Scientist: A tyrosine on a loop between helices marks this site on the antitoxin VbhA domain-containing protein from Paracoccus. The binder is a 75-residue minibinder.

The target sequence is: MSIPTLSAFTDDQLREAYAFQVRQGYRGDMGRTAAAMALLEDDGTIADDDMIERLAAEIGRAVEESGAHD

The starting binder is: NRRRERRRERNELVRLSHKLLKAARRALRRGVSPEEVREALVSGIKAATDDEDFIEEFTESIDNFIRNWEEEQRQ

Co-folded model of the target and the binder:
Amino acid sequence: MSIPTLSAFTDDQLREAYAFQVRQGYRGDMGRTAAAMALLEDDGTIADDDMIERLAAEIGRAVEESGAHD
Amino acid sequence: NRRRERRRERNELVRLSHKLLKAARRALRRGVSPEEVREALVSGIKAATDDEDFIEEFTESIDNFIRNWEEEQRQ
Repeated sequence: MSIPTLSAFTDDQLREAYAFQVRQGYRGDMGRTAAAMALLEDDGTIADDDMIERLAAEIGRAVEESGAHD
Repeated sequence: NRRRERRRERNELVRLSHKLLKAARRALRRGVSPEEVREALVSGIKAATDDEDFIEEFTESIDNFIRNWEEEQRQ
């Protein structure tokens, strides 16, 4: 299943959203989920749970790729 | 079904936790002590769920939240 709105966020946007949630105290899965929720809320999207989980997974990928390249 | 329902329940708890931390930050700015805020956050999540794994995860996030706020006050 494809969710086109997930491709609307750049990797930098995904990493920045996660970093903000880390500053709020979140880590790991909770942080990725909270970041996904915040991104969709700011975009004005009424997100279902599948969209949140898919975006959270993309956040995880983007964060891991940044760490692997550092 | 059961996997989808578990995802929905967890997402709702994460959403609640996000609202709790936002309210906690407002309370800290008004001068409520970090210890009082910590106790309120722990009490709040325990009132919302019996999921001990989630409570433990969120309690760790609460401790990070308090530590980060205290570090901000020193800068």

How do they meet?

Colleague: Binder helices 1 and 3 flank that tyrosine, target Y26. Helix 3 covers target M30, while helix 1 runs across target T33, A34 and M37 to the acidic D49, D50 and E53. The structures, and whether each mutation helps or hurts binding, are computed, with no measurement to confirm them. Each step is compared with the incumbent, the best design so far.

Scientist: What does H18D do in binder helix 1?

Colleague: Predicted affinity increases greatly, and this becomes the incumbent. Aspartate keeps histidine's backbone hydrogen bond to target Y26 and adds one through its side chain, so a compact acceptor seems to suit the spot. Binder R25 also gains a hydrogen bond to target Q24.

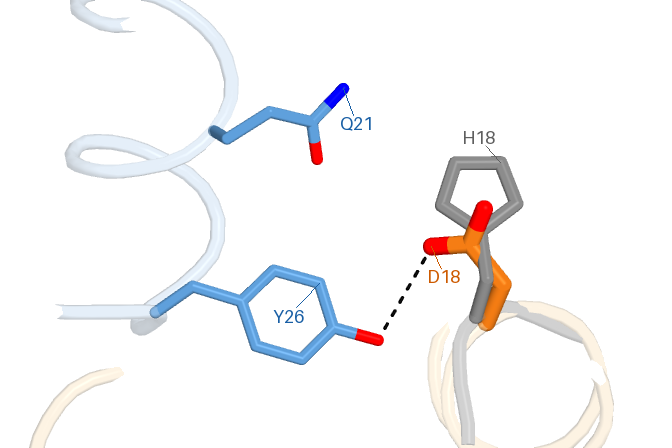
H18D is shown with the old side chain gray, the new one orange, and target Q21 and Y26 blue. The close-ups each come from a single predicted structure, whose polar contacts are dashed; the description keeps to bonds found in a majority of the models.

Scientist: And N11Y/E12L/S17Y, along the same helix?

Colleague: The predicted effect is strongly negative, so the incumbent stays. Binder N11 hydrogen-bonds to target D49, binder S17 touches target Y26, and binder E12 has no steady partner. The mutant cannot be placed reliably, leaving no contacts to show which mutation is responsible.

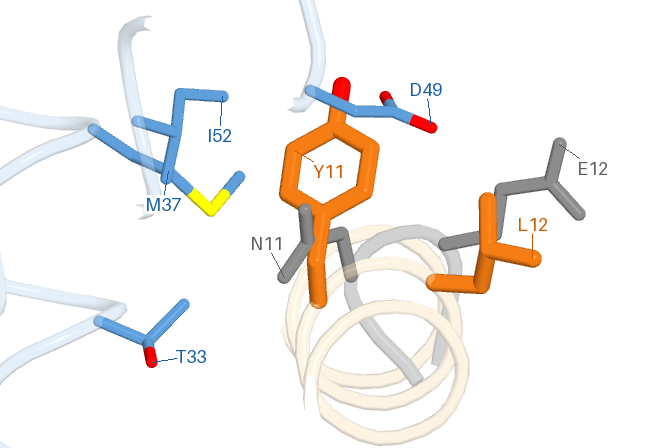
N11Y and E12L are shown with target T33, M37, D49 and I52.

Scientist: What about R10F/S17Y/S61N, spanning helices 1 and 3?

Colleague: It is a better predicted binder, and all three carry forward. Position 10 trades a salt bridge with target D29 for a ring lying against target D29, M30 and T33. Binder Y17 reaches target M30 as well as Y26. Position 61 leaves target Y26 to touch target M30 and hydrogen-bond to the backbone of target R27. Enclosing the greasy methionine plausibly helps, though this step cannot divide the credit.

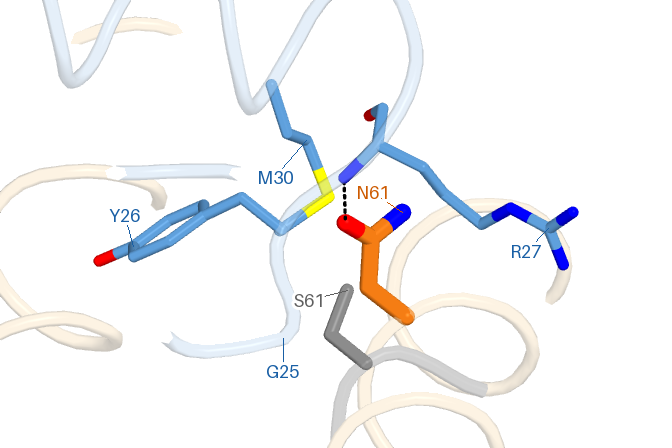
S61N is shown with target G25, Y26, R27 and M30.

Scientist: How does F10S/R25Q/N64M fare?

Colleague: Predicted affinity decreases sharply, and the set is dropped. It removes the ring at 10, the arginine bonded to target Q24, and the asparagine bonded to the backbone of target G25. Any of these could matter, but the new arrangement is too uncertain to interpret.

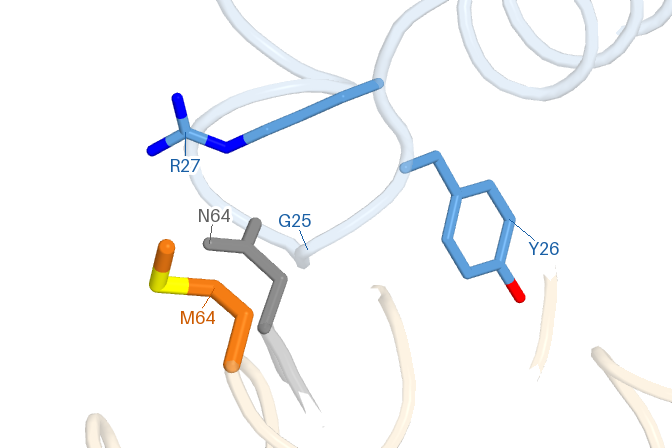
N64M is shown beside target G25, Y26 and R27.

Scientist: What happens with Y17L alone?

Colleague: That gives a far poorer predicted binder, so tyrosine stays. Leucine still touches target Y26 but misses target M30, and binder N61 loses its hydrogen bond to the loop. The longer aromatic side chain appears to bridge a gap that leucine cannot.

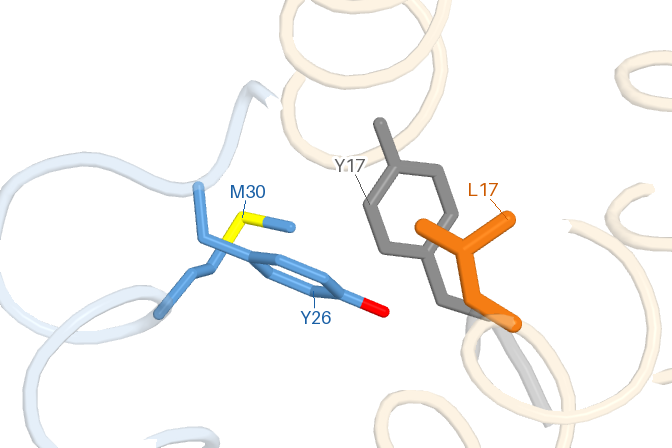
Y17L is shown with target Y26 and M30.

Scientist: And N11Y by itself?

Colleague: The predicted effect is positive, giving a new incumbent. Asparagine touches target M37 and hydrogen-bonds to target D49. Tyrosine spreads over target T33, M37, D49 and I52 and bonds to the backbone of target E53, probably filling this partly nonpolar surface better. Binder R7 also gains a salt bridge with target D50. Both N11Y and S17Y belong to an earlier rejected set, so a losing combination can contain useful mutations.

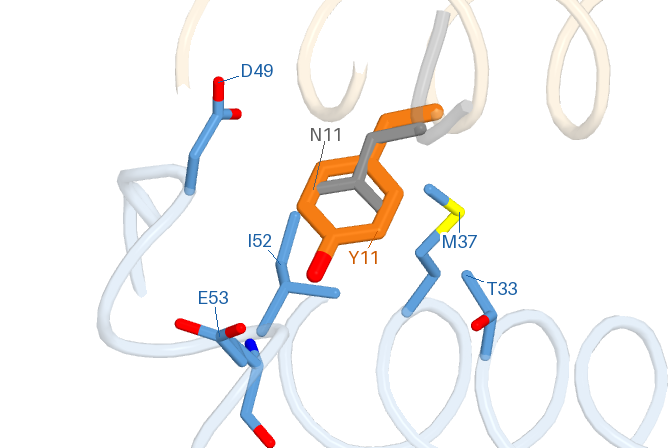
N11Y is shown with target T33, M37, D49, I52 and E53.

Scientist: What does R7K do, near the start of helix 1?

Colleague: Predicted affinity decreases greatly, and arginine is kept. It lies along target D49 and E53 and forms salt bridges with target D50 and E53, whereas lysine retains only the latter bridge. Binder R3 and Y11 also lose their bonds to target E53. The charge is unchanged, so arginine's reach and broad, forked tip probably matter.

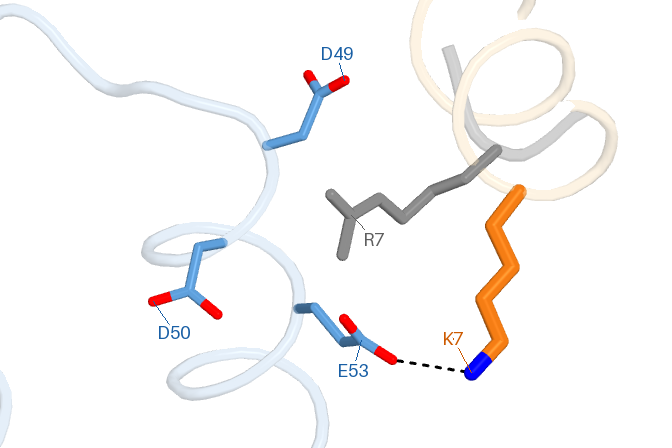
R7K is shown beside target D49, D50 and E53.

Scientist: Over in helix 3, what about F65K?

Colleague: It is a much poorer predicted binder and is set aside. Phenylalanine only grazes target Q24 and G25, and the mutant has no dependable placement, so contacts don't explain the loss. The ring may support the binder's own fold.

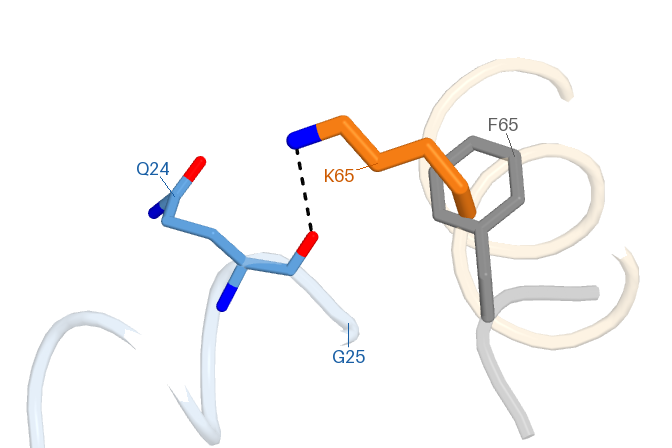
F65K is shown near target Q24 and G25.

Scientist: What comes of Y11Q/R25L/F65R?

Colleague: The predicted effect is strongly negative, and none is retained. Binder Q11 gives up target T33 and moves its backbone partner from target E53 to D49. Binder L25 loses arginine's hydrogen bonds to target Q24, although binder R65 now bonds to that residue's backbone. Binder N64 also releases target G25. The cost may be spread over both ends of the interface.

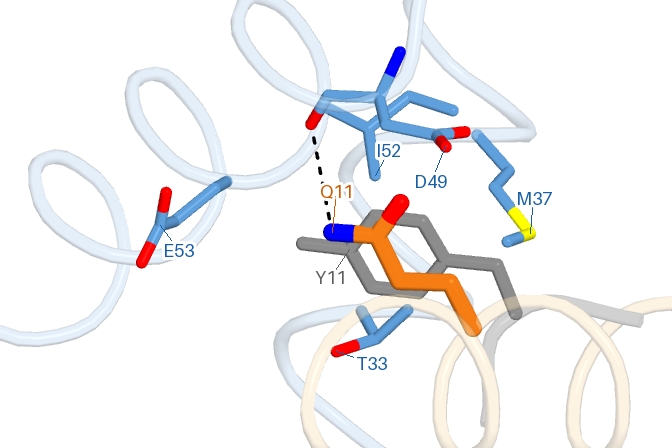
Y11Q is shown with target T33, M37, D49, I52 and E53.

Scientist: And F10P/V14I/D51E?

Colleague: Predicted affinity decreases, so the incumbent holds. Proline merely brushes target M30, losing the ring's broad contact, and may distort helix 1. Isoleucine adds target Y26 and M30 to valine's contacts, while position 51, in a binder loop, has no steady partner either way. Proline is a reasonable suspect, but it isn't tested alone.

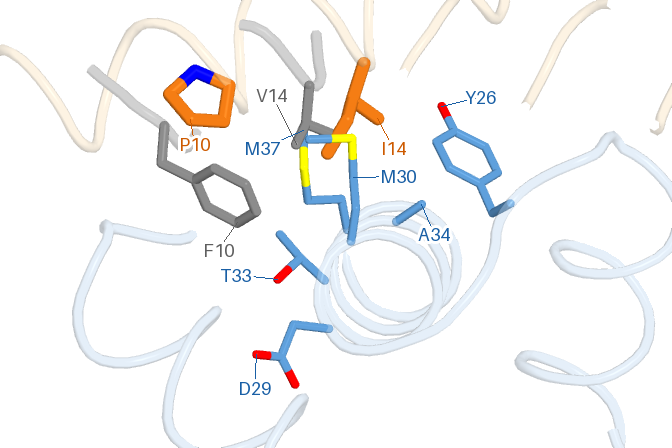
V14I and F10P are shown with target Y26, D29, M30, T33, A34 and M37.

Scientist: What if Y11F removes the hydroxyl?

Colleague: Predicted affinity is about the same, and tyrosine stays. Phenylalanine loses the hydrogen bond to the backbone of target E53 but covers the same surface. That suggests the ring does most of the work.

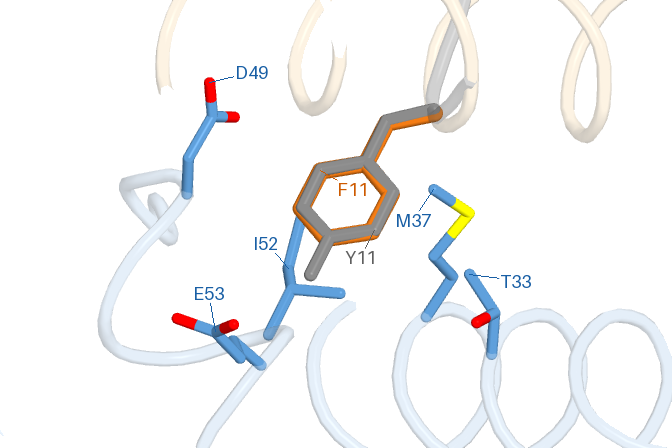
Y11F is shown with target T33, M37, D49, I52 and E53.

Scientist: How about F58I in helix 3?

Colleague: The predicted effect is roughly neutral, leaving the incumbent in place. Either side chain rests against target M30, so aromaticity seems optional here. Binder E57 gains hydrogen bonds to the target backbone, while binder F10 loses contact with target T33.

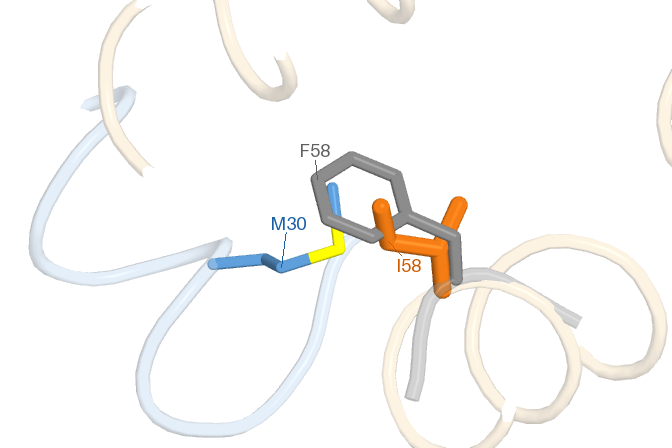
F58I is shown beside target M30.

Scientist: What does F10R/R15A/Y17F give?

Colleague: A far poorer predicted binder, which is discarded. Binder R10 hydrogen-bonds to target T33 but loses the ring's packing, and binder A15 hardly reaches target M37, which binder Y11 also leaves. Binder F17 still touches target Y26 and M30. Reduced cover over the methionines may contribute, though the mutations' shares are unclear.

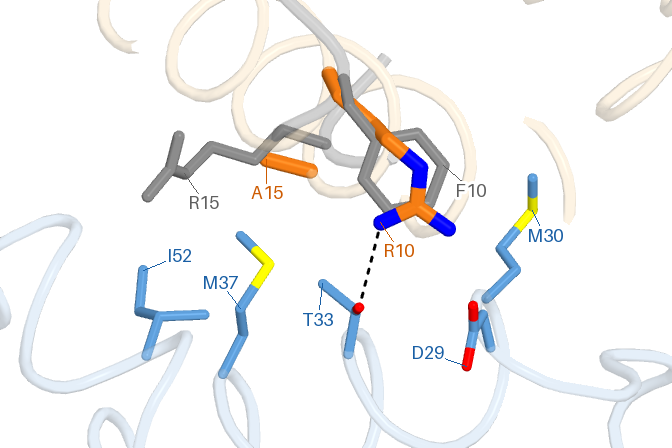
F10R and R15A are shown with target D29, M30, T33, M37 and I52.

Scientist: And the charge reversal R67E, in helix 3?

Colleague: Predicted affinity is essentially unchanged, so it isn't adopted. Arginine sits near the like charge of target R27. Glutamate removes that pairing but finds no steady partner, suggesting that the repulsion costs little.

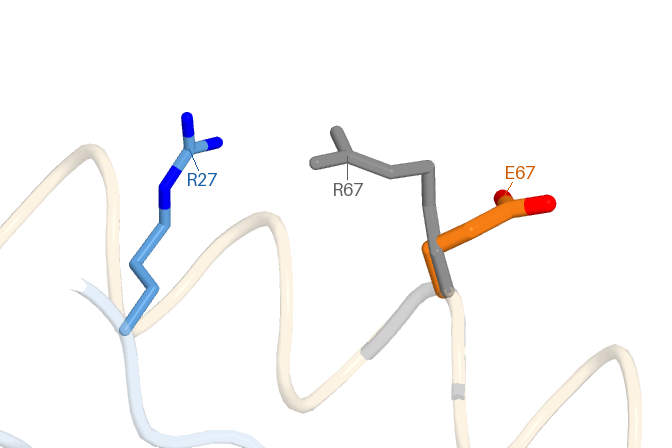
R67E is shown near target R27.

Scientist: What about V14T, in the middle of helix 1?

Colleague: The predicted effect is large and negative, so valine remains. Both residues touch target T33, A34 and M37, so the contacts alone don't explain it. Threonine has a similar shape but replaces a methyl with a hydroxyl, which is probably costly to bury against this largely nonpolar patch.

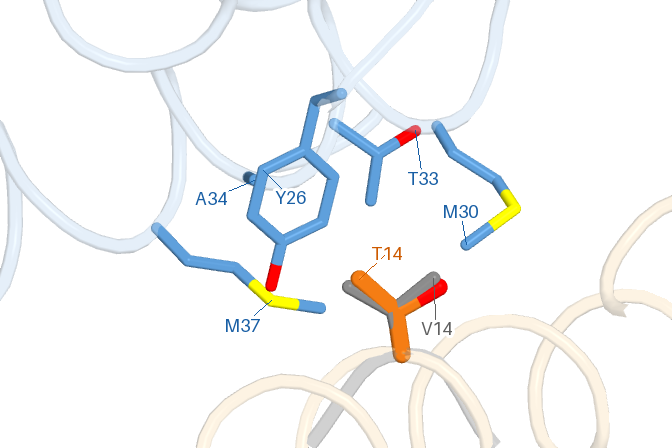
V14T is shown with target Y26, M30, T33, A34 and M37.

Scientist: How does N64Q, in helix 3, compare?

Colleague: It is a poorer predicted binder and isn't kept. Glutamine touches target G25 and R27 but lacks asparagine's hydrogen bond to the glycine backbone. Binder D18 also loses its bond to target Y26. The extra methylene may carry the amide out of position.

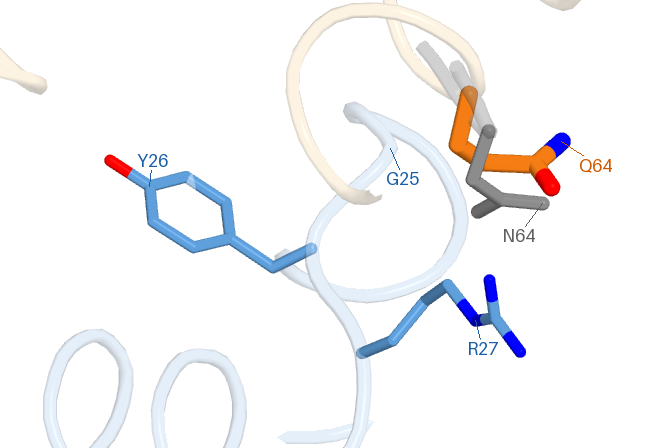
N64Q is shown with target G25, Y26 and R27.

Scientist: Back in helix 1, what does D18Y do?

Colleague: Predicted affinity decreases steeply, and aspartate stays. Its side-chain hydrogen bond to target Y26 gives way to a backbone one, as with the original histidine. Both ring-bearing residues fare much worse, supporting the idea that a small acceptor fits here.

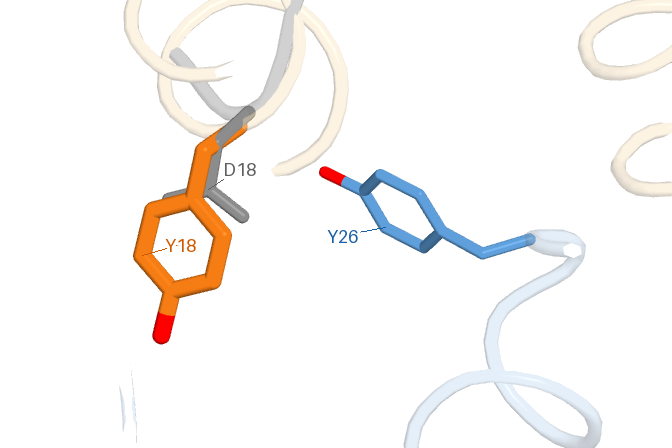
D18Y is shown beside target Y26.

Scientist: And N64E?

Colleague: This is a much poorer predicted binder, so asparagine is retained. Glutamate only skims target G25, losing the hydrogen bond there and the contact with target R27. It has glutamine's extra length and cannot donate a side-chain hydrogen bond, which may explain the larger loss.

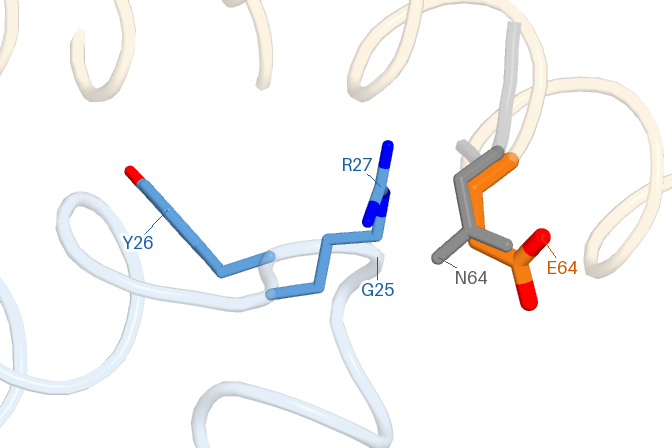
N64E is shown with target G25, Y26 and R27.

Scientist: What does Y17F do on its own?

Colleague: The predicted effect is negative, and the incumbent stands. Phenylalanine still spans target Y26 and M30, perhaps explaining why it costs less than leucine. The tyrosine hydroxyl has no evident target partner, so its role may be indirect: without it, binder D18 exchanges its side-chain bond to target Y26 for a backbone one.

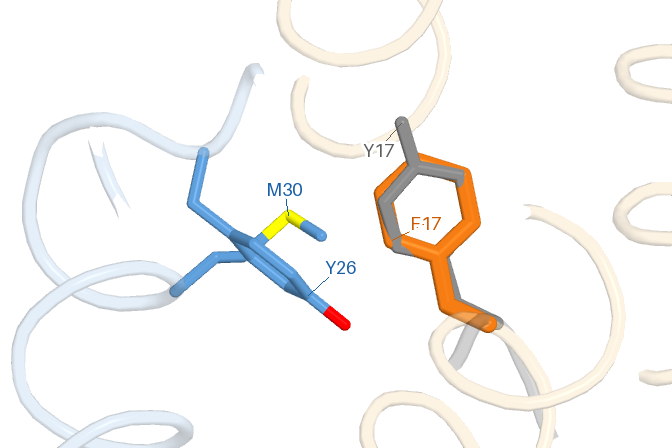
Y17F is shown with target Y26 and M30.

Scientist: Which design is best overall?

Colleague: The one carrying R10F/N11Y/S17Y/H18D/S61N. It is a far better predicted binder than the start, and its interface is modelled with confidence.

Its sequence is: NRRRERRREFYELVRLYDKLLKAARRALRRGVSPEEVREALVSGIKAATDDEDFIEEFTENIDNFIRNWEEEQRQ

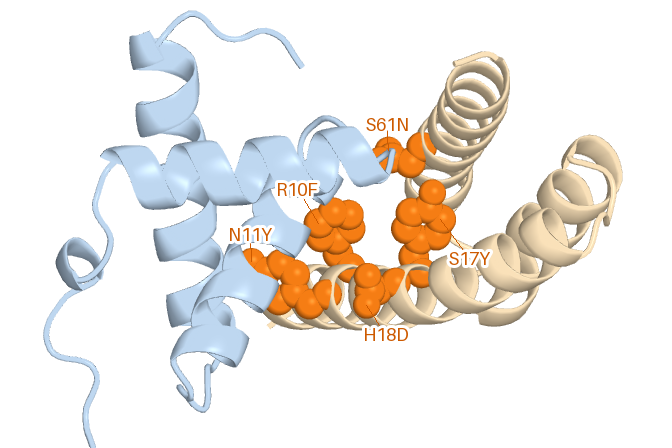
The whole final complex is shown with the target pale blue, the binder pale orange, and side chains that differ from the start as orange spheres.

Scientist: So what does this target want from a binder?

Colleague: The predictions favor a nonpolar center with well-fitted polar contacts at either end. On binder helix 1, that means an aromatic ring at 11 over target M37 and I52, valine at 14 against target A34, and tyrosine at 17 spanning target Y26 and M30. Binder F10 and N61 also surround that methionine, though their support comes only from combined mutations, and position 58 accepts phenylalanine or isoleucine.

At the ends, they favor arginine at 7 for the target's acidic cluster, aspartate at 18 for target Y26, and asparagine at 64 for the loop backbone. Binder R25 bonds to target Q24 but is never changed alone. Reversing the charge at 67 brings no predicted gain.

The predictions argue against lysine at 7 or 65, a hydroxyl at 14, leucine at 17, a bulky ring at 18 and longer side chains at 64. Even a conservative swap can lower predicted affinity when it alters reach or buries a polar group.